The target is a response regulator from Deinococcus, or possibly one domain of it.

Target sequence: MAVDQWGEARIPLIRQVLIVEDSAADTLLLEMAFAEQAPDVEVHSVIDGTTAVARCLSSDPPQLVVLDMHLPGEAGWDVLASLRRNVGASLQVVCWSSHAHPDEVQAVLDQGALAYLEKPLGLTGFADLVDTILTL

The binder is a nanobody, numbered sequentially along its chain rather than by an antibody scheme.

Starting sequence: EVQLVESGGGLVQTGGSLRLSCTASGSPISRYRIGWYRQVPGTQYELVAGIDGLGTTKYEDSVKGRFTISRDNAKNTLYLQMNSLKPEDTGMYYCAGRRLTEELPSWGQGTQVTVSS

In silico complex, binder last:
């Protein structure tokens, strides 16, 4: 196993991203931002944690998940825990929400999320968000 | 594709200071996890200091408290402020950056730092 210059296991090249988000508007904006900033990345979306886990266990899994912390009927940290339990620690997860609470932020970072990001207010903010994600 | 050019190396006495600069072109430096690396004799490159798009920094233990990495997005430049230099800090210093969608980092050509007794 190759180790990068930061002393961590080599992170797989990001070729496919899964968005876990129930808001059609937020999904579309994030999809458009990925299409602009990283056009070679394949982007898919699902609306709940159960479907997200199934997609990550498929024959063509994503390398990165962008997880909305506030899905209907389920807490995002429970979805993250399920992803870690079923898929494993090598899956890269970025969590995002409209409003970050410090306890929630710490909980997802402790579970190995790359970051907890605040949803941007405008279209240019989505492009910046994608660029930031790709630096992690 | 980003192009990186280092400058600011030189000869300095023990206890002295240097400031390295890495100027990027072809892409905004803010789009990269980027850092300073040095070549340790008999080994490959080691990370000296790094910074990601959120501003999170990482330092090699031996330089912590003496070196400071910073980024100026308006000038598209990464800096390494090197204080309290020691002879063991001598080496070729490189700037390198990577995105998660890129298989290989982009590297500069290096700048020599020599710390005399």
């Amino acid at each position: 196993m190759a180790v990068d210059q930061w002393g961590e296991a080599r992170i797989p090249l990001i070729r496919q991203v899964l968005i876990v988000e129930d808001s059609a508007a937020d999904t579309l904006l994030l999809e458009m931002a990925f299409a602009e900033q990283a056009p070679d990345v394949e982007v898919h979306s699902v609306i709940d944690g159960t479907t997200a886990v199934a997609r990550c266990l498929s024959s063509d899994p994503p390398q990165l998940v962008v997880l909305d912390m506030h899905l209907p009927g389920e807490a995002g940290w429970d979805v993250l825990a399920s992803l870690r339990r079923n898929v494993g620690a090598s899956l890269q997860v970025v969590c995002w929400s409209s409003h970050a609470h410090p306890d929630e932020v710490q909980a997802v970072l402790d579970q190995g999320a790359l970051a907890y990001l605040e949803k941007p207010l405008g279209l240019t903010g989505f492009a910046d968000l994608v660029d930031t994600i790709l630096t992690l | 594709e980003v192009q990186l050019v280092e400058s600011g190396g030189g000869l300095v006495q023990t206890g002295g200071s240097l400031r390295l600069s890495c100027t990027a072109s072809g892409s905004p430096i803010s789009r990269y996890r980027i850092g300073w690396y040095r070549q340790v004799p008999g080994t490959q490159y080691e990370l000296v200091a790094g910074i990601d798009g959120l501003g999170t920094t990482k330092y090699e233990d031996s330089v912590k408290g003496r070196f400071t990495i910073s980024r100026d997005n308006a000038k598209n430049t990464l800096y390494l402020q090197m204080n309290s230099l020691k002879p063991e800090d001598t080496g070729m210093y490189y700037c390198a950056g990577r995105r998660l969608t890129e298989e290989l980092p982009s590297w500069g050509q290096g700048t020599q730092v020599t710390v005399s007794s």

The site on the target combines an N-terminal loop, including D4, W6, E8, I11 and I14, with the C-terminal stretch from D131 to L136. Helical Q37, strand residue L117 and loop residues A38 and V41 also contribute. Every structure and binding effect described here is a computed prediction, not a measurement. Each variant is built from and compared with the reference, the best design up to that point.

## Variant 1: positions 33 and 51

Replacing R with G at position 33 and I with D at position 51 flags a large predicted affinity loss. In the reference, R33 of CDR1 forms a salt bridge with target D4 and rests against W6 and T135, while I51 of CDR2 grazes W6. The variant cannot be placed reliably on the target. Glycine gives up both charge and contact surface, a plausible cost, though either replacement could be responsible.

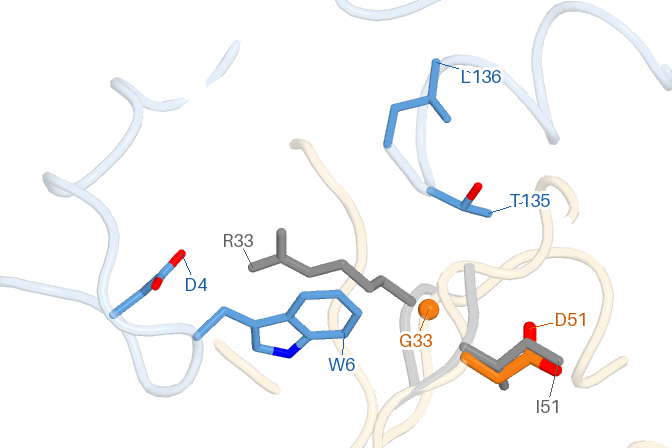
R to G at 33 and I to D at 51, laid onto the reference pose near target D4, W6 and T135, with old side chains gray, new ones orange and target residues blue. Throughout, dashed lines are the polar contacts of just the one model drawn; the text counts only contacts that most of the models share.

## Variant 2: positions 54 and 102

After L to V at position 54 and E to F at position 102, predicted affinity decreases sharply. Binder L54 lies against target L117, T132 and L136, whereas E102 of CDR3 only brushes L13. No dependable binding mode emerges. The shorter valine may fit that largely nonpolar patch poorly, but its effect is not separated from the phenylalanine's.

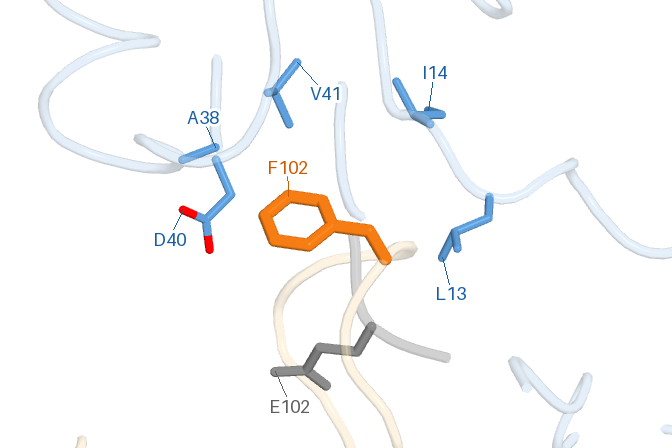
E to F at 102, near target L13, I14 and V41.

## Variant 3: positions 33 and 53

The predicted affinity conferred by R to G at position 33 with G to D at position 53 trails the reference by far. Binder G53 uses its backbone to hydrogen-bond with target T135. The new complex is too uncertain to interpret. Besides the removal of the arginine that pairs with target D4, an added acid near target D131 may be unfavorable.

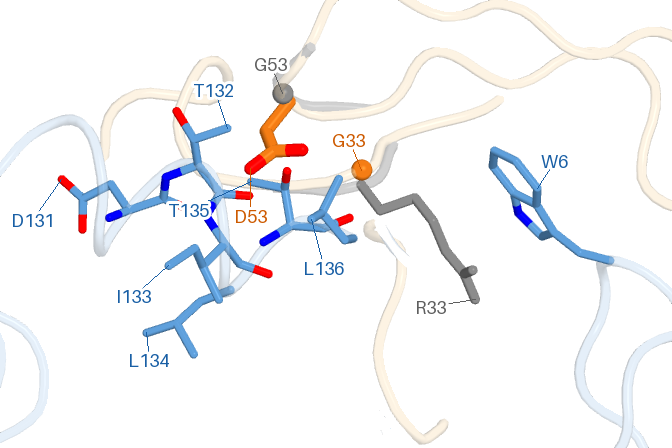
R to G at 33 and G to D at 53, laid onto the reference pose near target W6, D131 and T135.

## Variant 4: positions 33 and 101

R to V at position 33 with T to Y at position 101 makes predicted binding much weaker. Binder T101 sits against target V41 and L134, and the variant finds no convincing placement. Valine cannot supply the salt bridge to target D4, and tyrosine may crowd the threonine's space. Either could account for the loss.

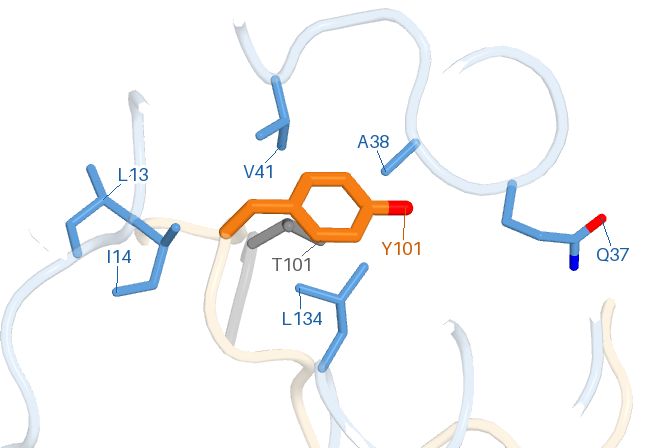
T to Y at 101, near target A38, V41 and L134.

## Variant 5: position 54

L to W at position 54 flags a large loss in predicted affinity. The leucine's contacts with target L117, T132 and L136 give way to an unresolved binding mode. Because this replacement stands alone, it suggests that hydrophobicity is not enough here: a broad, rigid indole seems to suit the patch less well than leucine.

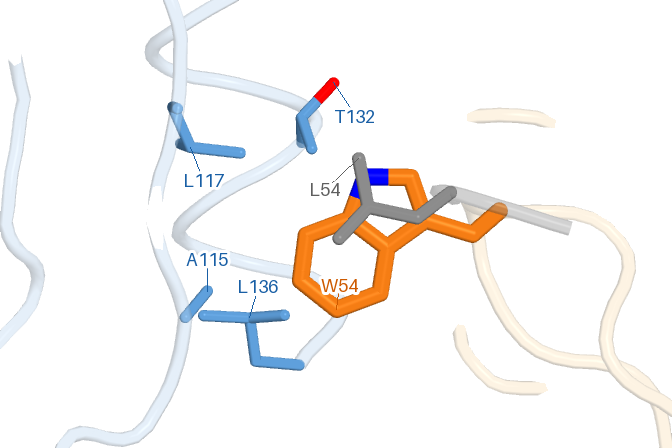
L to W at 54, near target L117, T132 and L136.

## Variant 6: position 51

Following I to V at position 51, predicted affinity is roughly maintained. Both side chains merely graze target W6, so removing a methylene group probably matters little. Elsewhere, binder G53 gains a main-chain hydrogen bond with target T135, and binder L100 loses contact with target L136. The reference keeps its isoleucine.

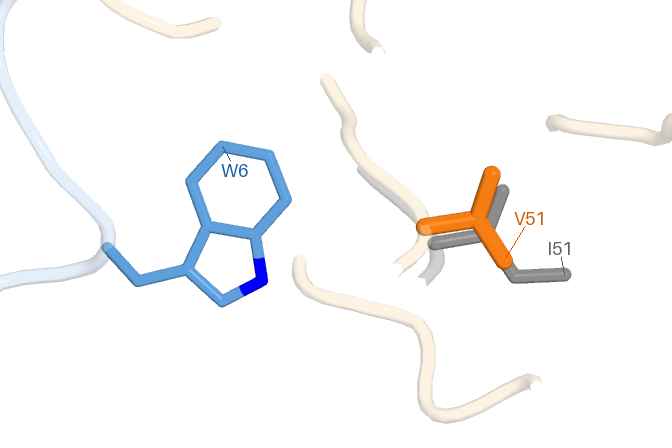
I to V at 51, beside target W6.

## Variant 7: positions 32 and 53

With Y to M at position 32 and G to R at position 53, predicted affinity falls far short of the reference. Binder Y32 has only a glancing contact with target T135, the residue to which G53 hydrogen-bonds. The variant has no trustworthy pose, leaving open whether losing the aromatic ring or enlarging the glycine matters more.

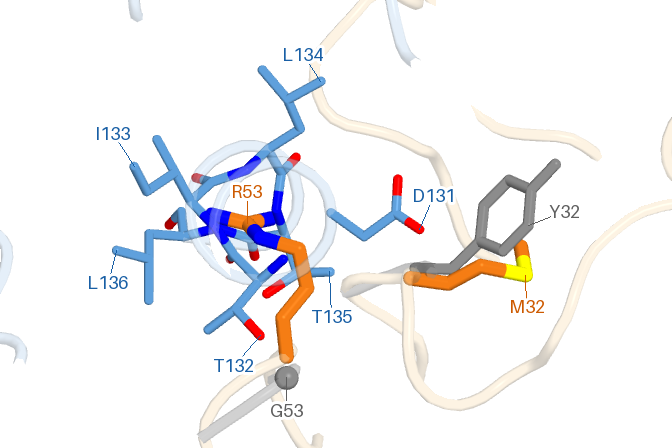
Y to M at 32 and G to R at 53, laid onto the reference pose near target D131, T132 and T135.

## Variant 8: position 99

R to W at position 99 is predicted to make binding much weaker. In the reference, this CDR3 arginine forms a salt bridge with target D131. The variant does not settle into a reliable complex. Tryptophan removes the positive charge and stiffens a flexible side chain, and either change could be unwelcome beside the target's helix.

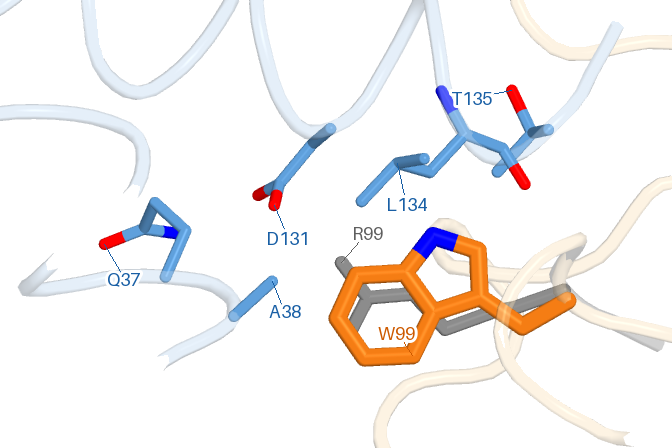
R to W at 99, near target Q37, D131 and L134.

## Variant 9: position 50

G to N at position 50 flags a large predicted affinity gain. The CDR2 glycine scarcely meets target W6, whereas the asparagine amide hydrogen-bonds to target E8, a likely contributor.

The surroundings rearrange too. Binder R33 trades its salt bridge with target D4 for a hydrogen bond to the T135 backbone. Binder Y37 now meets target W6 as binder K58 leaves it, and binder D52 settles against target T135. N50 is carried into the new reference.

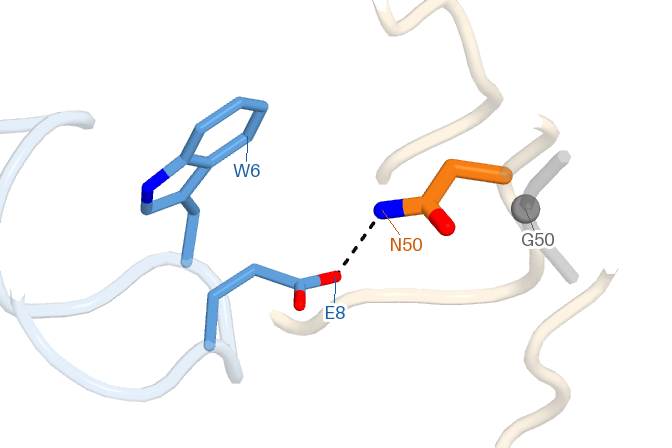
G to N at 50, near target W6 and E8.

## Variant 10: position 53

After G to R at position 53, this time alone, predicted affinity decreases. The arginine keeps the backbone hydrogen bond to target T135, adds a salt bridge with D128 and lies along D131, T132 and T135. However, neighboring binder L54 loses contact with target L136. The new polar interaction may not repay the disturbed hydrophobic fit, and glycine stays.

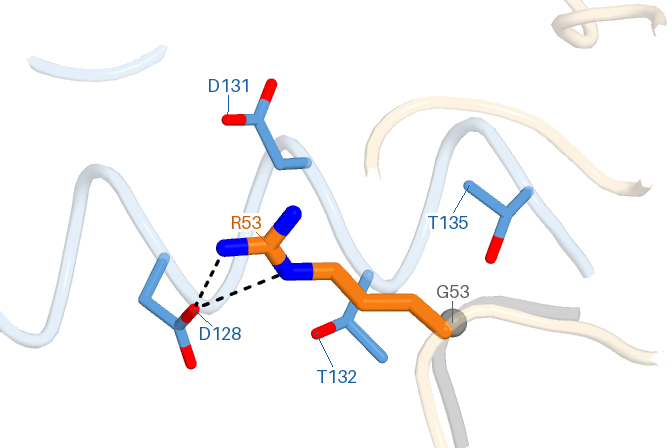
G to R at 53, near target D128, D131 and T135.

## Variant 11: positions 30 and 31

The predicted affinity conferred by S to K at position 30 with R to Q at position 31 exceeds that of the reference. Binder S30 only skims target T135, but K30 reaches D131 and forms a salt bridge. Binder Q31 replaces the arginine's salt bridge to D131 with a hydrogen bond and also touches target L134.

Meanwhile, binder R99 lets go of target D131 and the Q37 backbone, and binder R33 releases the T135 backbone. A lysine and a neutral amide may serve this aspartate better than two competing arginines. Both replacements are carried forward, with the credit shared.

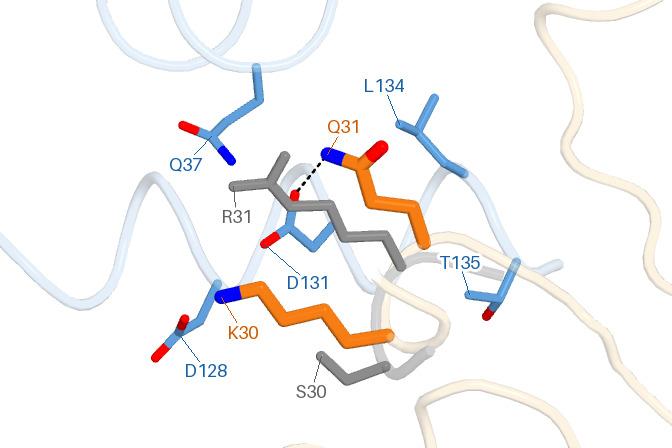
S to K at 30 and R to Q at 31, near target D131, L134 and T135.

## Variant 12: position 99

R to I at position 99 makes predicted binding far weaker. Both residues rest against target L134, so the direct contact explains little. The notable losses are in CDR1, where K30 parts from target D131 and Q31 from L134, although binder R33 regains the T135 backbone. Even without its own salt bridge, R99 may help organize these neighbors.

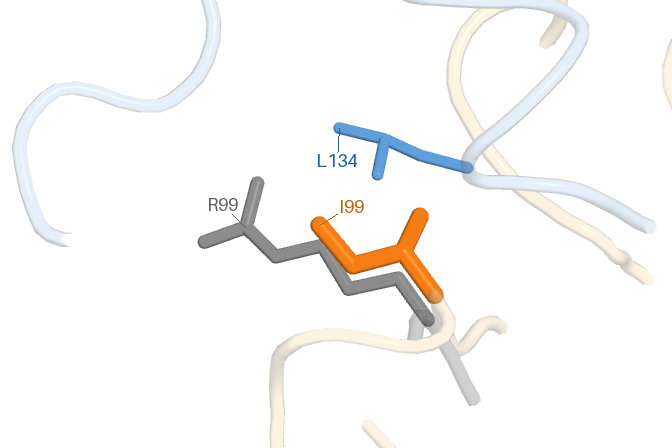
R to I at 99, beside target L134.

## Variant 13: positions 54 and 101

L to I at position 54 with T to F at position 101 flags a predicted affinity loss. Isoleucine retains target L136 but misses L117 and T132. Phenylalanine makes firmer contact with target A38, V41 and L134, which threonine only brushes in this reference, while binder W107 loses target W6. Fuller contact at one position evidently does not ensure a better whole.

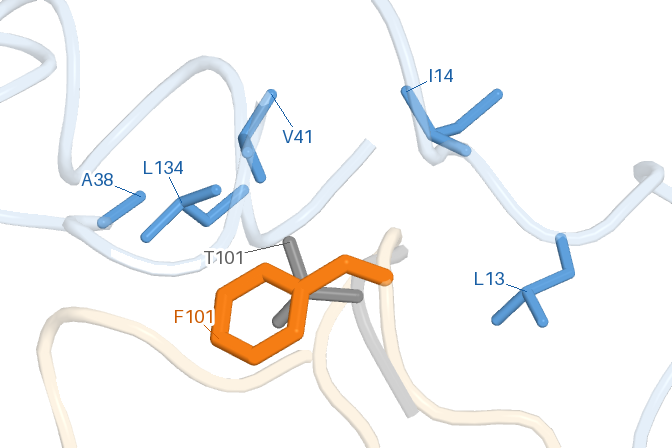
T to F at 101, near target A38, V41 and L134.

## Variant 14: position 32

Following Y to N at position 32, predicted affinity drops steeply. Both residues make only marginal contact with target T135. Yet binder K30 loses target D131, and Q31 loses L134. Binder R99 takes over the salt bridge, and G53 and T101 gain contacts, without rescuing the variant. The tyrosine may support the shape of CDR1.

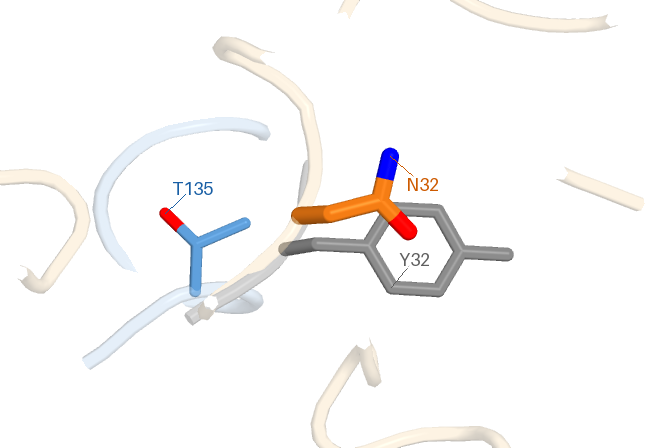
Y to N at 32, beside target T135.

## Variant 15: positions 30 and 54

K to H at position 30 with L to W at position 54 gives a predicted affinity well below the reference. Histidine, usually uncharged, offers target D131 a hydrogen bond in place of the salt bridge. Tryptophan keeps the leucine's partners and adds target A115, but binder R33, N50 and W107 lose their holds on target L136, E8 and W6, respectively. The result agrees with variant 5, though histidine may share the blame.

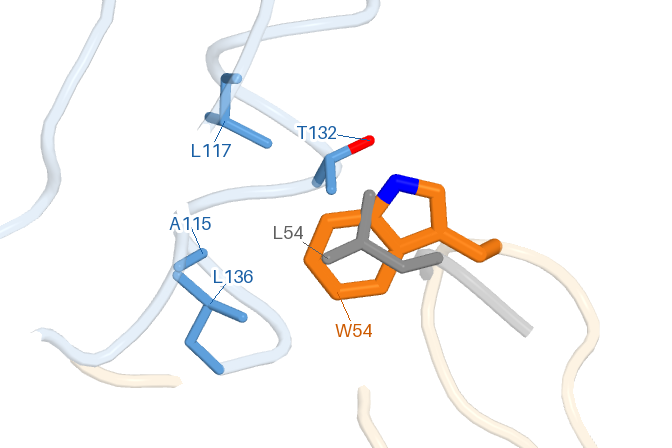
L to W at 54, near target A115, L117, T132 and L136.

## Variant 16: positions 52 and 58

D to N at position 52 with K to Y at position 58 weakens predicted binding. Binder N52 lies against target T135 as the aspartate does. Y58, however, makes no lasting contact where K58 has a salt bridge with target E8. Binder K30 and Q31 again lose target D131 and L134, respectively. The missing charge pairs are a plausible cause, but neither replacement is isolated.

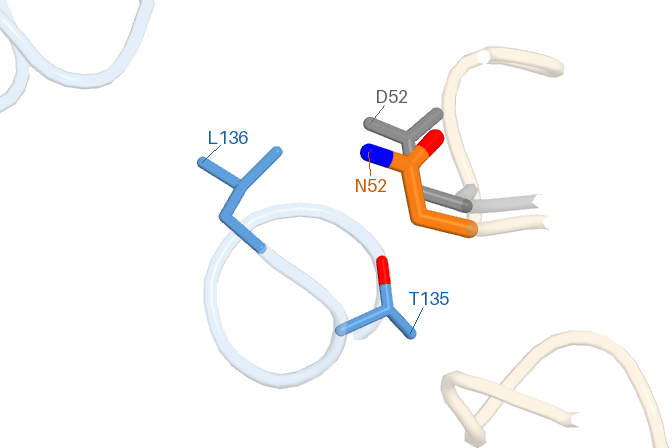
D to N at 52, near target T135 and L136.

## Variant 17: positions 32 and 101

Y to D at position 32 with T to S at position 101 flags a large predicted loss of affinity. Both original residues touch the target only lightly, Y32 at T135 and T101 around I14, V41 and L134. The variant's placement is uncertain, so contacts offer no explanation. Loss of the tyrosine is a reasonable suspect, given variant 14.

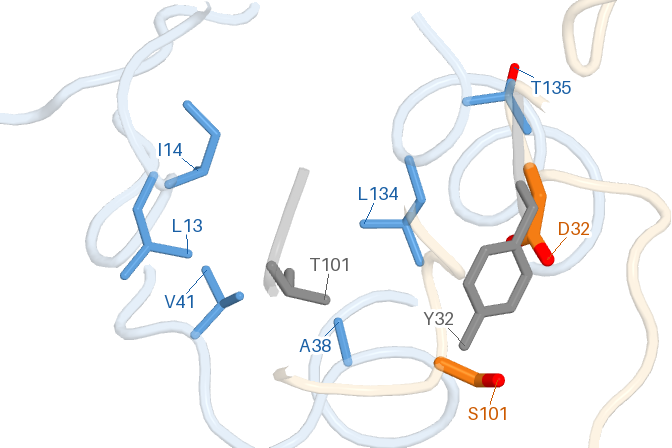
Y to D at 32 and T to S at 101, laid onto the reference pose near target V41, L134 and T135.

## Variant 18: positions 33 and 50

After R to K at position 33 and N to G at position 50, predicted affinity increases. Binder R33 hydrogen-bonds to the backbone of target L136, whereas K33 forms salt bridges with D4 and E8 and lies against W6 and T135. The restored glycine gives up the asparagine's bond to E8.

Binder L47 and K58 return to target W6 as Y37 shifts to Q5, while binder P105 loses W6 and L54 loses target L117. Glycine may leave room for lysine to take over at E8, though the two replacements are not separated. Both are kept.

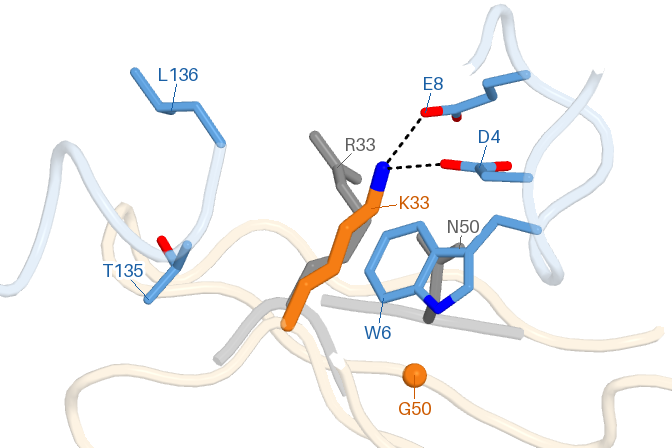
R to K at 33 and N to G at 50, near target D4, W6, E8 and T135.

## What the target favors

Variant 18 is the best design overall, with a confidently modelled interface and predicted binding far stronger than at the start. Its net replacements all lie in CDR1: S to K at position 30, R to Q at position 31 and R to K at position 33.

Final sequence: EVQLVESGGGLVQTGGSLRLSCTASGSPIKQYKIGWYRQVPGTQYELVAGIDGLGTTKYEDSVKGRFTISRDNAKNTLYLQMNSLKPEDTGMYYCAGRRLTEELPSWGQGTQVTVSS

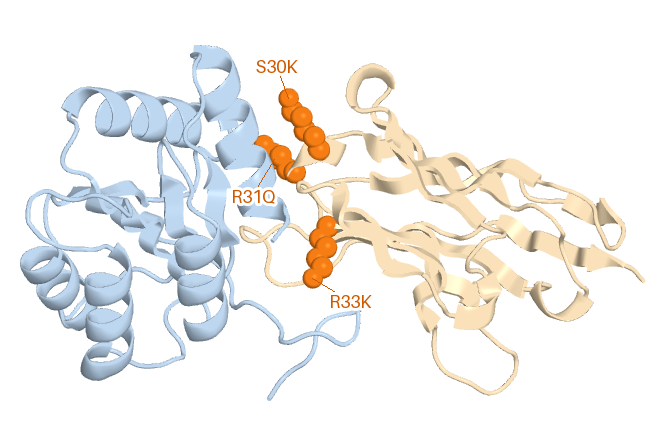
The whole final complex, with the target pale blue, the binder pale orange and side chains that differ from the start as orange spheres.

The predictions favor flexible positive side chains at the target's acids: binder K30 at D131, supported by the neutral amide of Q31, and binder K33 and K58 at the D4 and E8 loop. Position 50 is favored as asparagine alongside R33, and as glycine in the final pairing with K33.

The nonpolar contacts rest on leucines. Binder L54 covers target T132 and L136. Binder L100, never varied, lies among target I11, I14, L134 and L136 and forms main-chain hydrogen bonds with I14 and L134. Around them, binder L47 meets target W6, binder Y37, P105 and W107 meet Q5, and binder E103 pairs with R10.

The predictions also favor keeping tyrosine at position 32, glycine at 53 and arginine at 99, despite their modest direct contacts. They argue against tryptophan at 54 and hydrophobic replacements at 99 and, less conclusively, against removing the charge at 33 or 58 or placing an aromatic ring at 101. Added contacts are a poor guide when they come at the expense of neighboring interactions.